Q: How does a binder grip a surface where arginines and histidines lie among small hydrophobic patches and exposed backbone? The target is an exonuclease domain-containing protein from Pseudomonadota, and the design is a 68-residue minibinder.

Target sequence: MAAVAHAPVPARLRSGAPAILDIEASGFGRASYPIEVGYILGDGTSFCTLIRPAPTWTHWDTSAESVHHIPRATLDRHGRSVAEVAATLNERLRGQTLFSDGWGHDYPWLSALFEEAGCVPLFRLDSLRKLLSEDEATRWQRTRDRISGEFSLARHRASTDAWLLQQTWLRVQEEAGAD

Starting binder: MREAIQRALGIDLSGLTEEELYQVKDLALEMKDNGDTMSDQEYIERIEAIYDALDEIAENSDTPYWLR

This is the structural model for those sequences.
């Protein structure tokens, strides 16, 4: 039986916001792999990098390219190696919990990165939904769309999307029926 | 400014000195401010130009910026 979400809304410090991680991928499906990872921490520190596909990562969905706008050739030329990215994430995120809007996709993509790198993640990725009350979840998409429009966000890179999600979380906390 | 540029470009610039960052700043800010109105081809060409500039910085350095 699917359970009603009972996750508590965590107490939030004024200077603290959730750390957000976002992943762009070669497409959807079992053969897909991460092509970009980005995050923003509670203090506003951000990171983003393209990921050079491993030799065995051959999936490519042209419809996904119409969304992320990054040709595979750019990844091959300028992406950081899988090992380099995994090591950087572990070094910078060790012991932390980051949150994702699309956890069902982001978690497998993160796992594929670390499996290829031959190491285990030293941080946790959890669903951003766990940080939202039912009321906040109801207002989530509308609030996200409003912020996206206010800042004219047209190019969705992983770090920009992570920032947008963090701003959305802050805004949905602060809006008490303003709509 | 460095954080906003990094987010807009999707490139980790944390290892650059301020002098090195200054070398790419104007192009990066142009991308940040005008990326919405560029064609996909123009956008990619500008991102590649920034990567080319970063490659040159790395080649002229004893320690590549991503290792600092």
């Amino acid at each position: 039986m699917a359970a009603v979400a009972h996750a508590p809304v965590p107490a939030r410090l004024r200077s603290g916001a959730p750390a957000i991680l976002d992943i762009e991928a070669s497409g959807f499906g079992r053969a897909s792999y991460p092509i970009e990872v980005g995050y923003i921490l509670g203090d506003g520190t951000s990171f983003c990098t393209l990921i050079r596909p491993a030799p065995t990562w051959t999936h490519w969905d042209t419809s996904a390219e119409s969304v992320h706008h990054i040709p595979r050739a750019t990844l091959d030329r300028h992406g950081r190696s899988v090992a380099e990215v995994a090591a950087t994430l572990n070094e910078r995120l060790r012991g932390q919990t980051l949150f994702s809007d699309g956890w069902g996709h982001d978690y497998p993509w993160l796992s594929a990165l670390f499996e290829e790198a031959g190491c285990v993640p030293l941080f946790r990725l959890d669903s951003l939904r766990k940080l939202l009350s039912e009321d906040e979840a109801t207002r989530w998409q509308r609030t996200r769309d409003r912020i996206s429009g206010e800042f004219s966000l047209a190019r969705h890179r992983a770090s920009t999307d992570a920032w947008l999600l963090q701003q959305t979380w802050l805004r949905v906390q602060e809006e008490a029926g303003a709509d | 400014m460095r954080e906003a540029i990094q987010r807009a470009l999707g490139i980790d610039l944390s290892g650059l000195t301020e002098e090195e960052l200054y070398q790419v700043k104007d192009l990066a800010l142009e991308m940040k401010d005008n990326g919405d109105t560029m064609s996909d081809q123009e956008y990619i060409e500008r991102i590649e130009a920034i990567y080319d500039a970063l490659d040159e910085i790395a080649e002229n350095s004893d320690t590549p910026y991503w290792l600092r």

A: It has to cover nonpolar surface while giving polar groups partners to replace the water they lose. All structures and mutation effects here are computational predictions, not measurements.

Q: Each variant is compared with the parent, the best design so far. What does Y43W do in binder helix 3?

A: It is predicted to weaken binding. The tyrosine rests against target R155, whereas the tryptophan variant cannot be placed reliably. The larger ring may not fit.

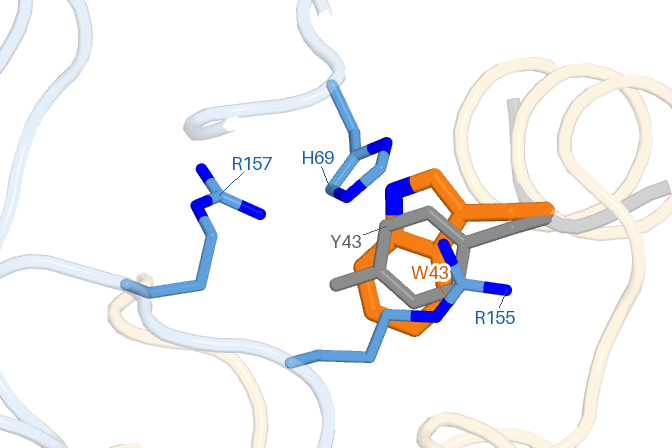
Y43W overlaid on the parent's pose, with the old side chain gray, the new one orange and target H69, R155 and R157 blue. Each close-up shows one of several predicted models, with close polar atoms joined by dashes; the description keeps to bonds found in a majority of the models.

Q: And a smaller residue, Y43V?

A: The modelled interface deteriorates, again without a dependable binding mode. Valine probably cannot reach across target R155 as tyrosine does, so both results suggest a preference for tyrosine's shape.

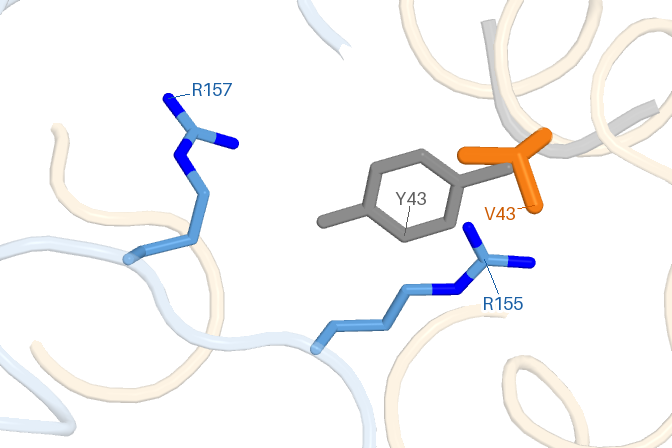
Y43V overlaid on the parent's pose beside target R155 and R157.

Q: What about Y51L, further along that helix?

A: Predicted binding weakens. Binder Y51 lies against target L50 and H78, and with leucine the docking becomes uncertain. A flat aromatic ring may cover that pair better than a branched chain.

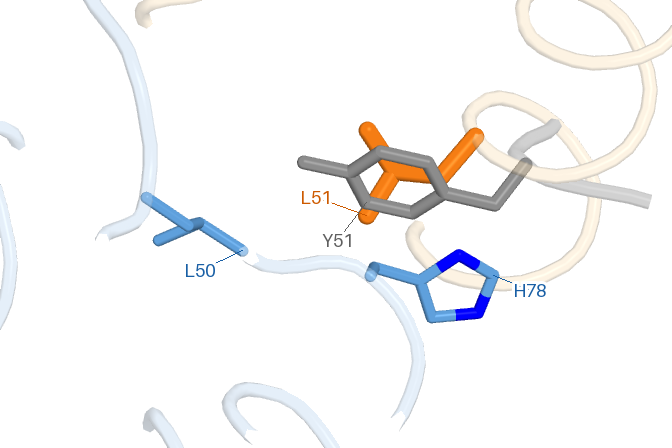
Y51L with target L50 and H78.

Q: How does I44T fare?

A: The modelled interface is essentially unchanged, and the parent stays. This helix 3 isoleucine packs against target P71, while threonine only grazes H69, P71 and T74. That packing seems to contribute little.

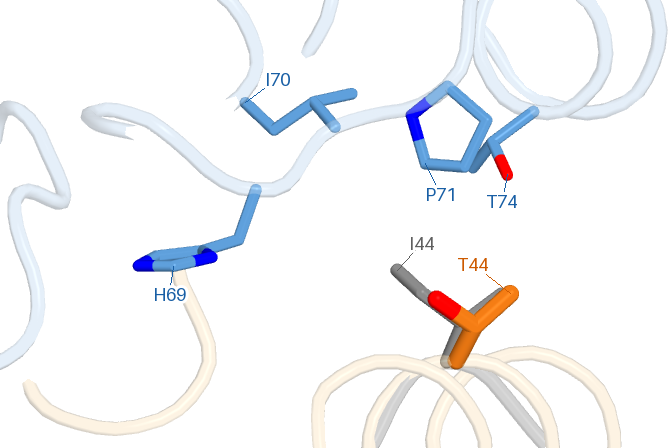
I44T with target H69, I70, P71 and T74.

Q: What happens with R7I in helix 1?

A: The modelled interface improves, and this variant becomes the parent. Isoleucine keeps arginine's packing on target W163 and its backbone hydrogen bonds to S159 and T160, adding contact with S46 and a backbone-to-backbone bond with T160. Binder Q6 also gains bonds to target S46 and S159. A compact hydrophobic side chain apparently seats the helix better.

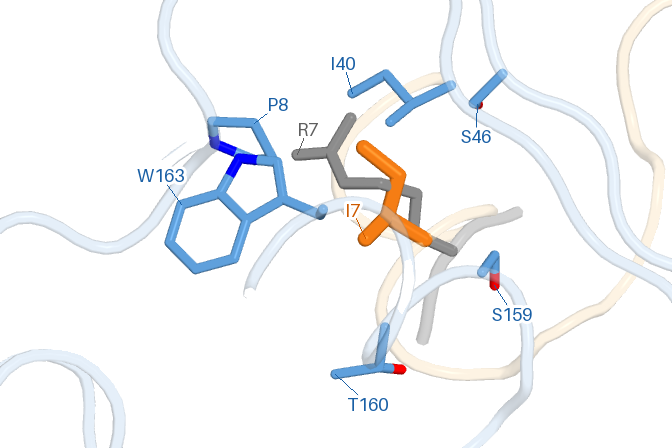
R7I with target I40, S46, S159, T160 and W163.

Q: And I47M in helix 3?

A: It is predicted to strengthen binding greatly and is carried forward. Isoleucine has no stable target contact, and methionine merely brushes target R157, which hardly explains so large a gain. The flexible chain may help its neighbours settle, since binder Y51 now packs against target T74 and hydrogen-bonds to R157.

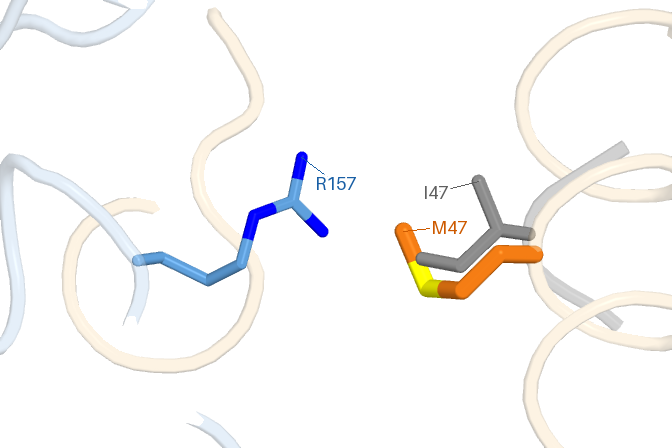
I47M beside target R157.

Q: What does G10F do in the loop after helix 1?

A: The modelled interface deteriorates sharply. Glycine lightly touches target E36, C48, T49, R157 and S159. Phenylalanine reaches target L50, and binder D12 gains a backbone bond with target C48, but binder E3 and Q6 lose hydrogen bonds to target S46. The added bulk plausibly disturbs helix 1.

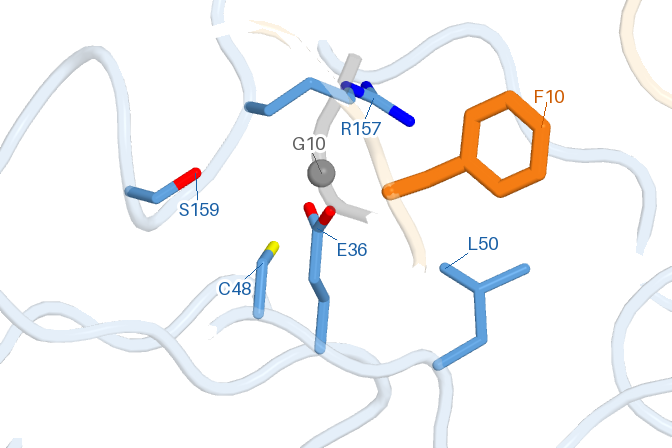
G10F with target E36, C48, L50, R157 and S159.

Q: And S39E, just before helix 3?

A: Predicted binding holds level, so serine stays. Either residue only skims target R155, and the added acid forms no salt bridge. Binder D40 gains packing on target H69, while binder I7 loses it on target I40.

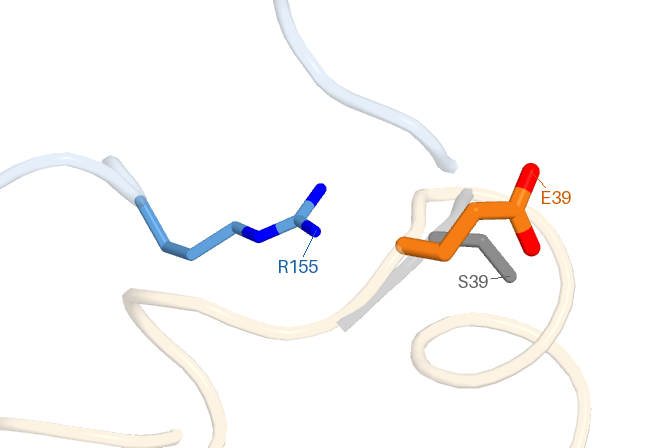
S39E beside target R155.

Q: What comes of E3D/A8G/D12G/Y43R?

A: Binding is predicted to weaken greatly, and the binder shifts. E3's hydrogen bonds to target S46 vanish with aspartate, and glycine at 12 gives up packing on target F47 and a salt bridge to R80. Arginine at 43 loses tyrosine's hold on target H69, R155 and R157. Binder position 8 makes little contact either way, though glycine can destabilize a helix. No single mutation can be blamed.

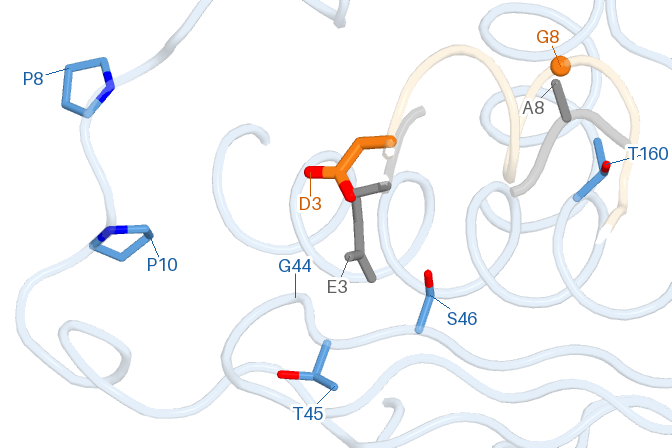
E3D and A8G with target P10, G44, T45, S46 and T160.

Q: What about D55E in helix 3?

A: The modelled interface deteriorates. Both acids hydrogen-bond to target H78, so the local contacts leave this unexplained. Elsewhere, binder D12 stops packing against target R80.

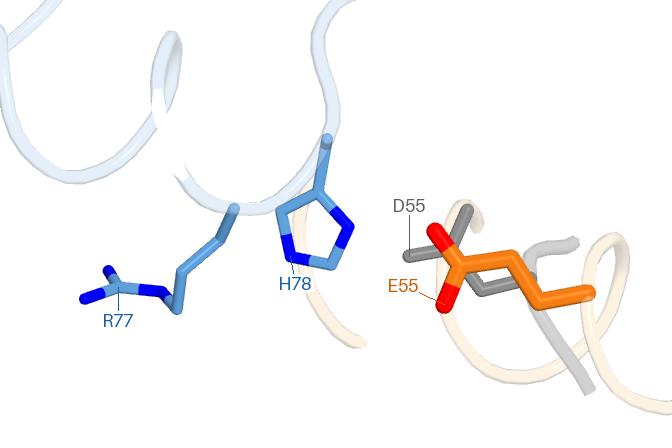
D55E with target R77 and H78.

Q: How does I7R/D36K/D52N/D55L compare?

A: Predicted binding is much weaker, with no trustworthy placement. In the parent, I7 sits against target I40, S46 and W163, D36 meets target A154, and D55 bonds to target H78, which D52 just grazes. Undoing R7I and removing acids opposite an arginine-rich surface could both matter, but their effects cannot be separated here.

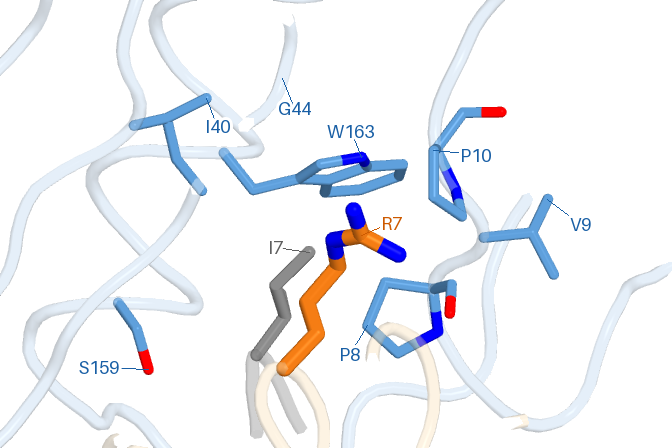
I7R overlaid on the parent's pose near target I40, G44, S159 and W163.

Q: And I7V/Y43F/E48D/D52E, where each residue keeps its general character?

A: The modelled interface deteriorates severely, leaving the new contacts uncertain. Valine offers target W163 less surface, and phenylalanine lacks the hydroxyl that probably bonds to target R157. Aspartate may fall short of target T74, R77 and H78, which binder E48 engages, while D52 has little contact to lose. Any of these changes could contribute.

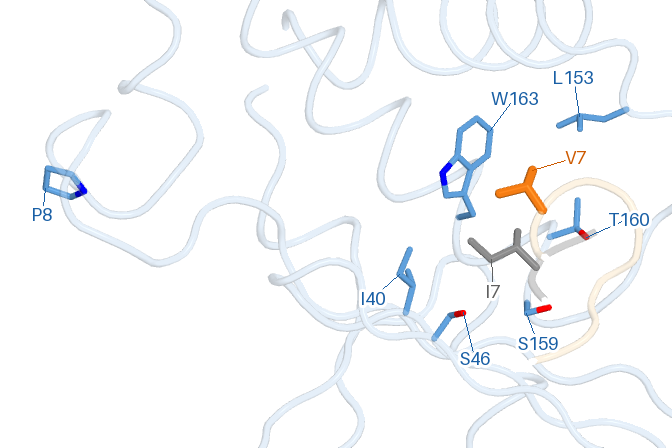
I7V with target I40, S46, T160 and W163.

Q: What does W66E do in the binder's tail?

A: It is expected to weaken binding. Tryptophan lies against target R80 and E84 and hydrogen-bonds to E84 and, through its backbone, R92. Glutamate makes no lasting contact despite the nearby arginines, suggesting that a broad ring matters more here than negative charge.

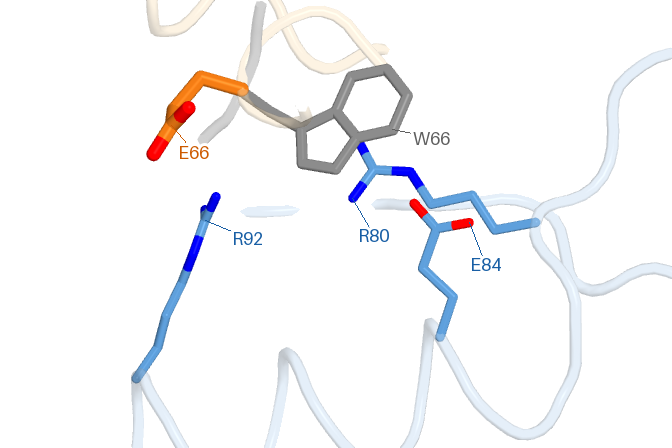
W66E with target R80, E84 and R92.

Q: And D33E in helix 2?

A: The prediction stays about the same, and the mutation is not kept. D33's backbone bond to target H6 disappears while binder D40 gains contact with target H69, so that bond looks dispensable.

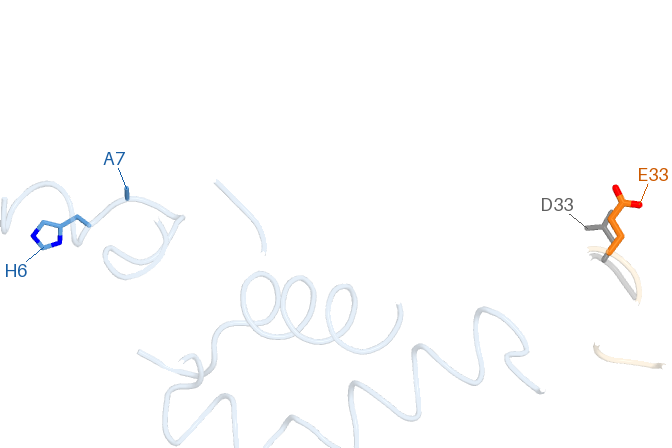
D33E with target H6 and A7.

Q: What about D12N/L21F/G35L/A58E?

A: The modelled interface improves, making this the parent. Binder residue 12 trades target F47 and R80 for packing and a hydrogen bond at C48. In helix 3, E58 forms a salt bridge to target R80, where alanine had no stable contact. L35 loses glycine's backbone bond to target R155, and neither residue at 21 engages the target. Handing R80 to a different acid is a plausible explanation, but no variant isolates it.

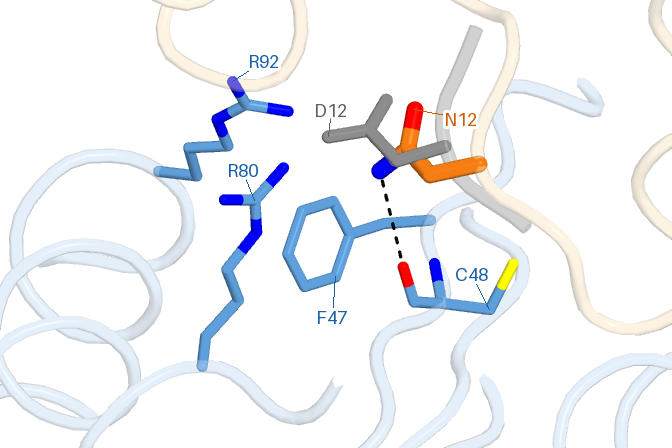
D12N with target F47, C48, R80 and R92.

Q: What does D36K do alone?

A: Predicted binding is about unchanged, so the parent stands. Both side chains only brush target S152 and A154 from their loop. This tolerance suggests that D36K did not drive the earlier combined loss, although the parent differs.

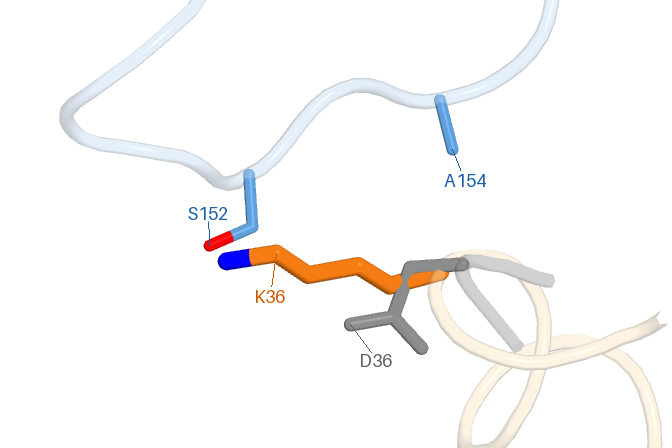
D36K with target S152 and A154.

Q: Which design ranks highest overall?

A: The one carrying R7I/D12N/L21F/G35L/I47M/A58E, whose interface is modelled with confidence and is far better than the starting one.

Its sequence: MREAIQIALGINLSGLTEEEFYQVKDLALEMKDNLDTMSDQEYIERMEAIYDALDEIEENSDTPYWLR

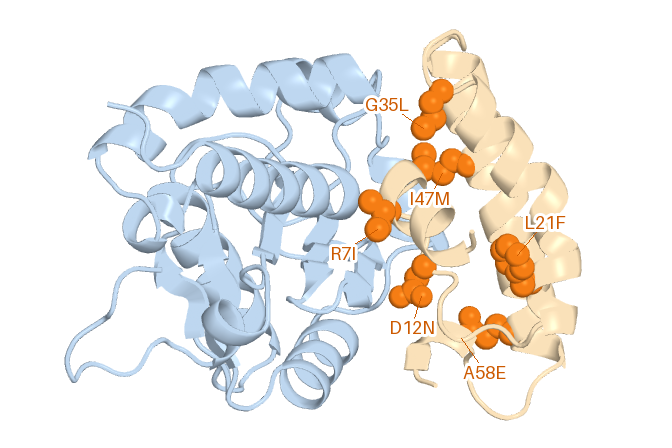
The whole final complex, with the target pale blue, the binder pale orange and side chains that differ from the start as orange spheres.

Q: So what does this target want from a binder?

A: In helix 1, the predictions favor isoleucine at 7 against target I40 and W163, with polar E3 and Q6 bonding to target S46. The following loop suits glycine at 10 and accommodates asparagine at 12 beside target C48.

Along helix 3, they favor tyrosines at 43 and 51 and flexible methionine at 47. Binder acids D40, E48 and E58 pair with target R155, R77 and R80 respectively, while the short D55 bonds to target H78. In the tail, tryptophan at 66 covers the patch around target R80 and E84.

The predictions argue against a bulky ring at 10, arginine at 7, a longer acid at 55 and replacing the interface aromatics. Adding a charge where the binder makes only glancing contact, as at 39, brings no predicted gain.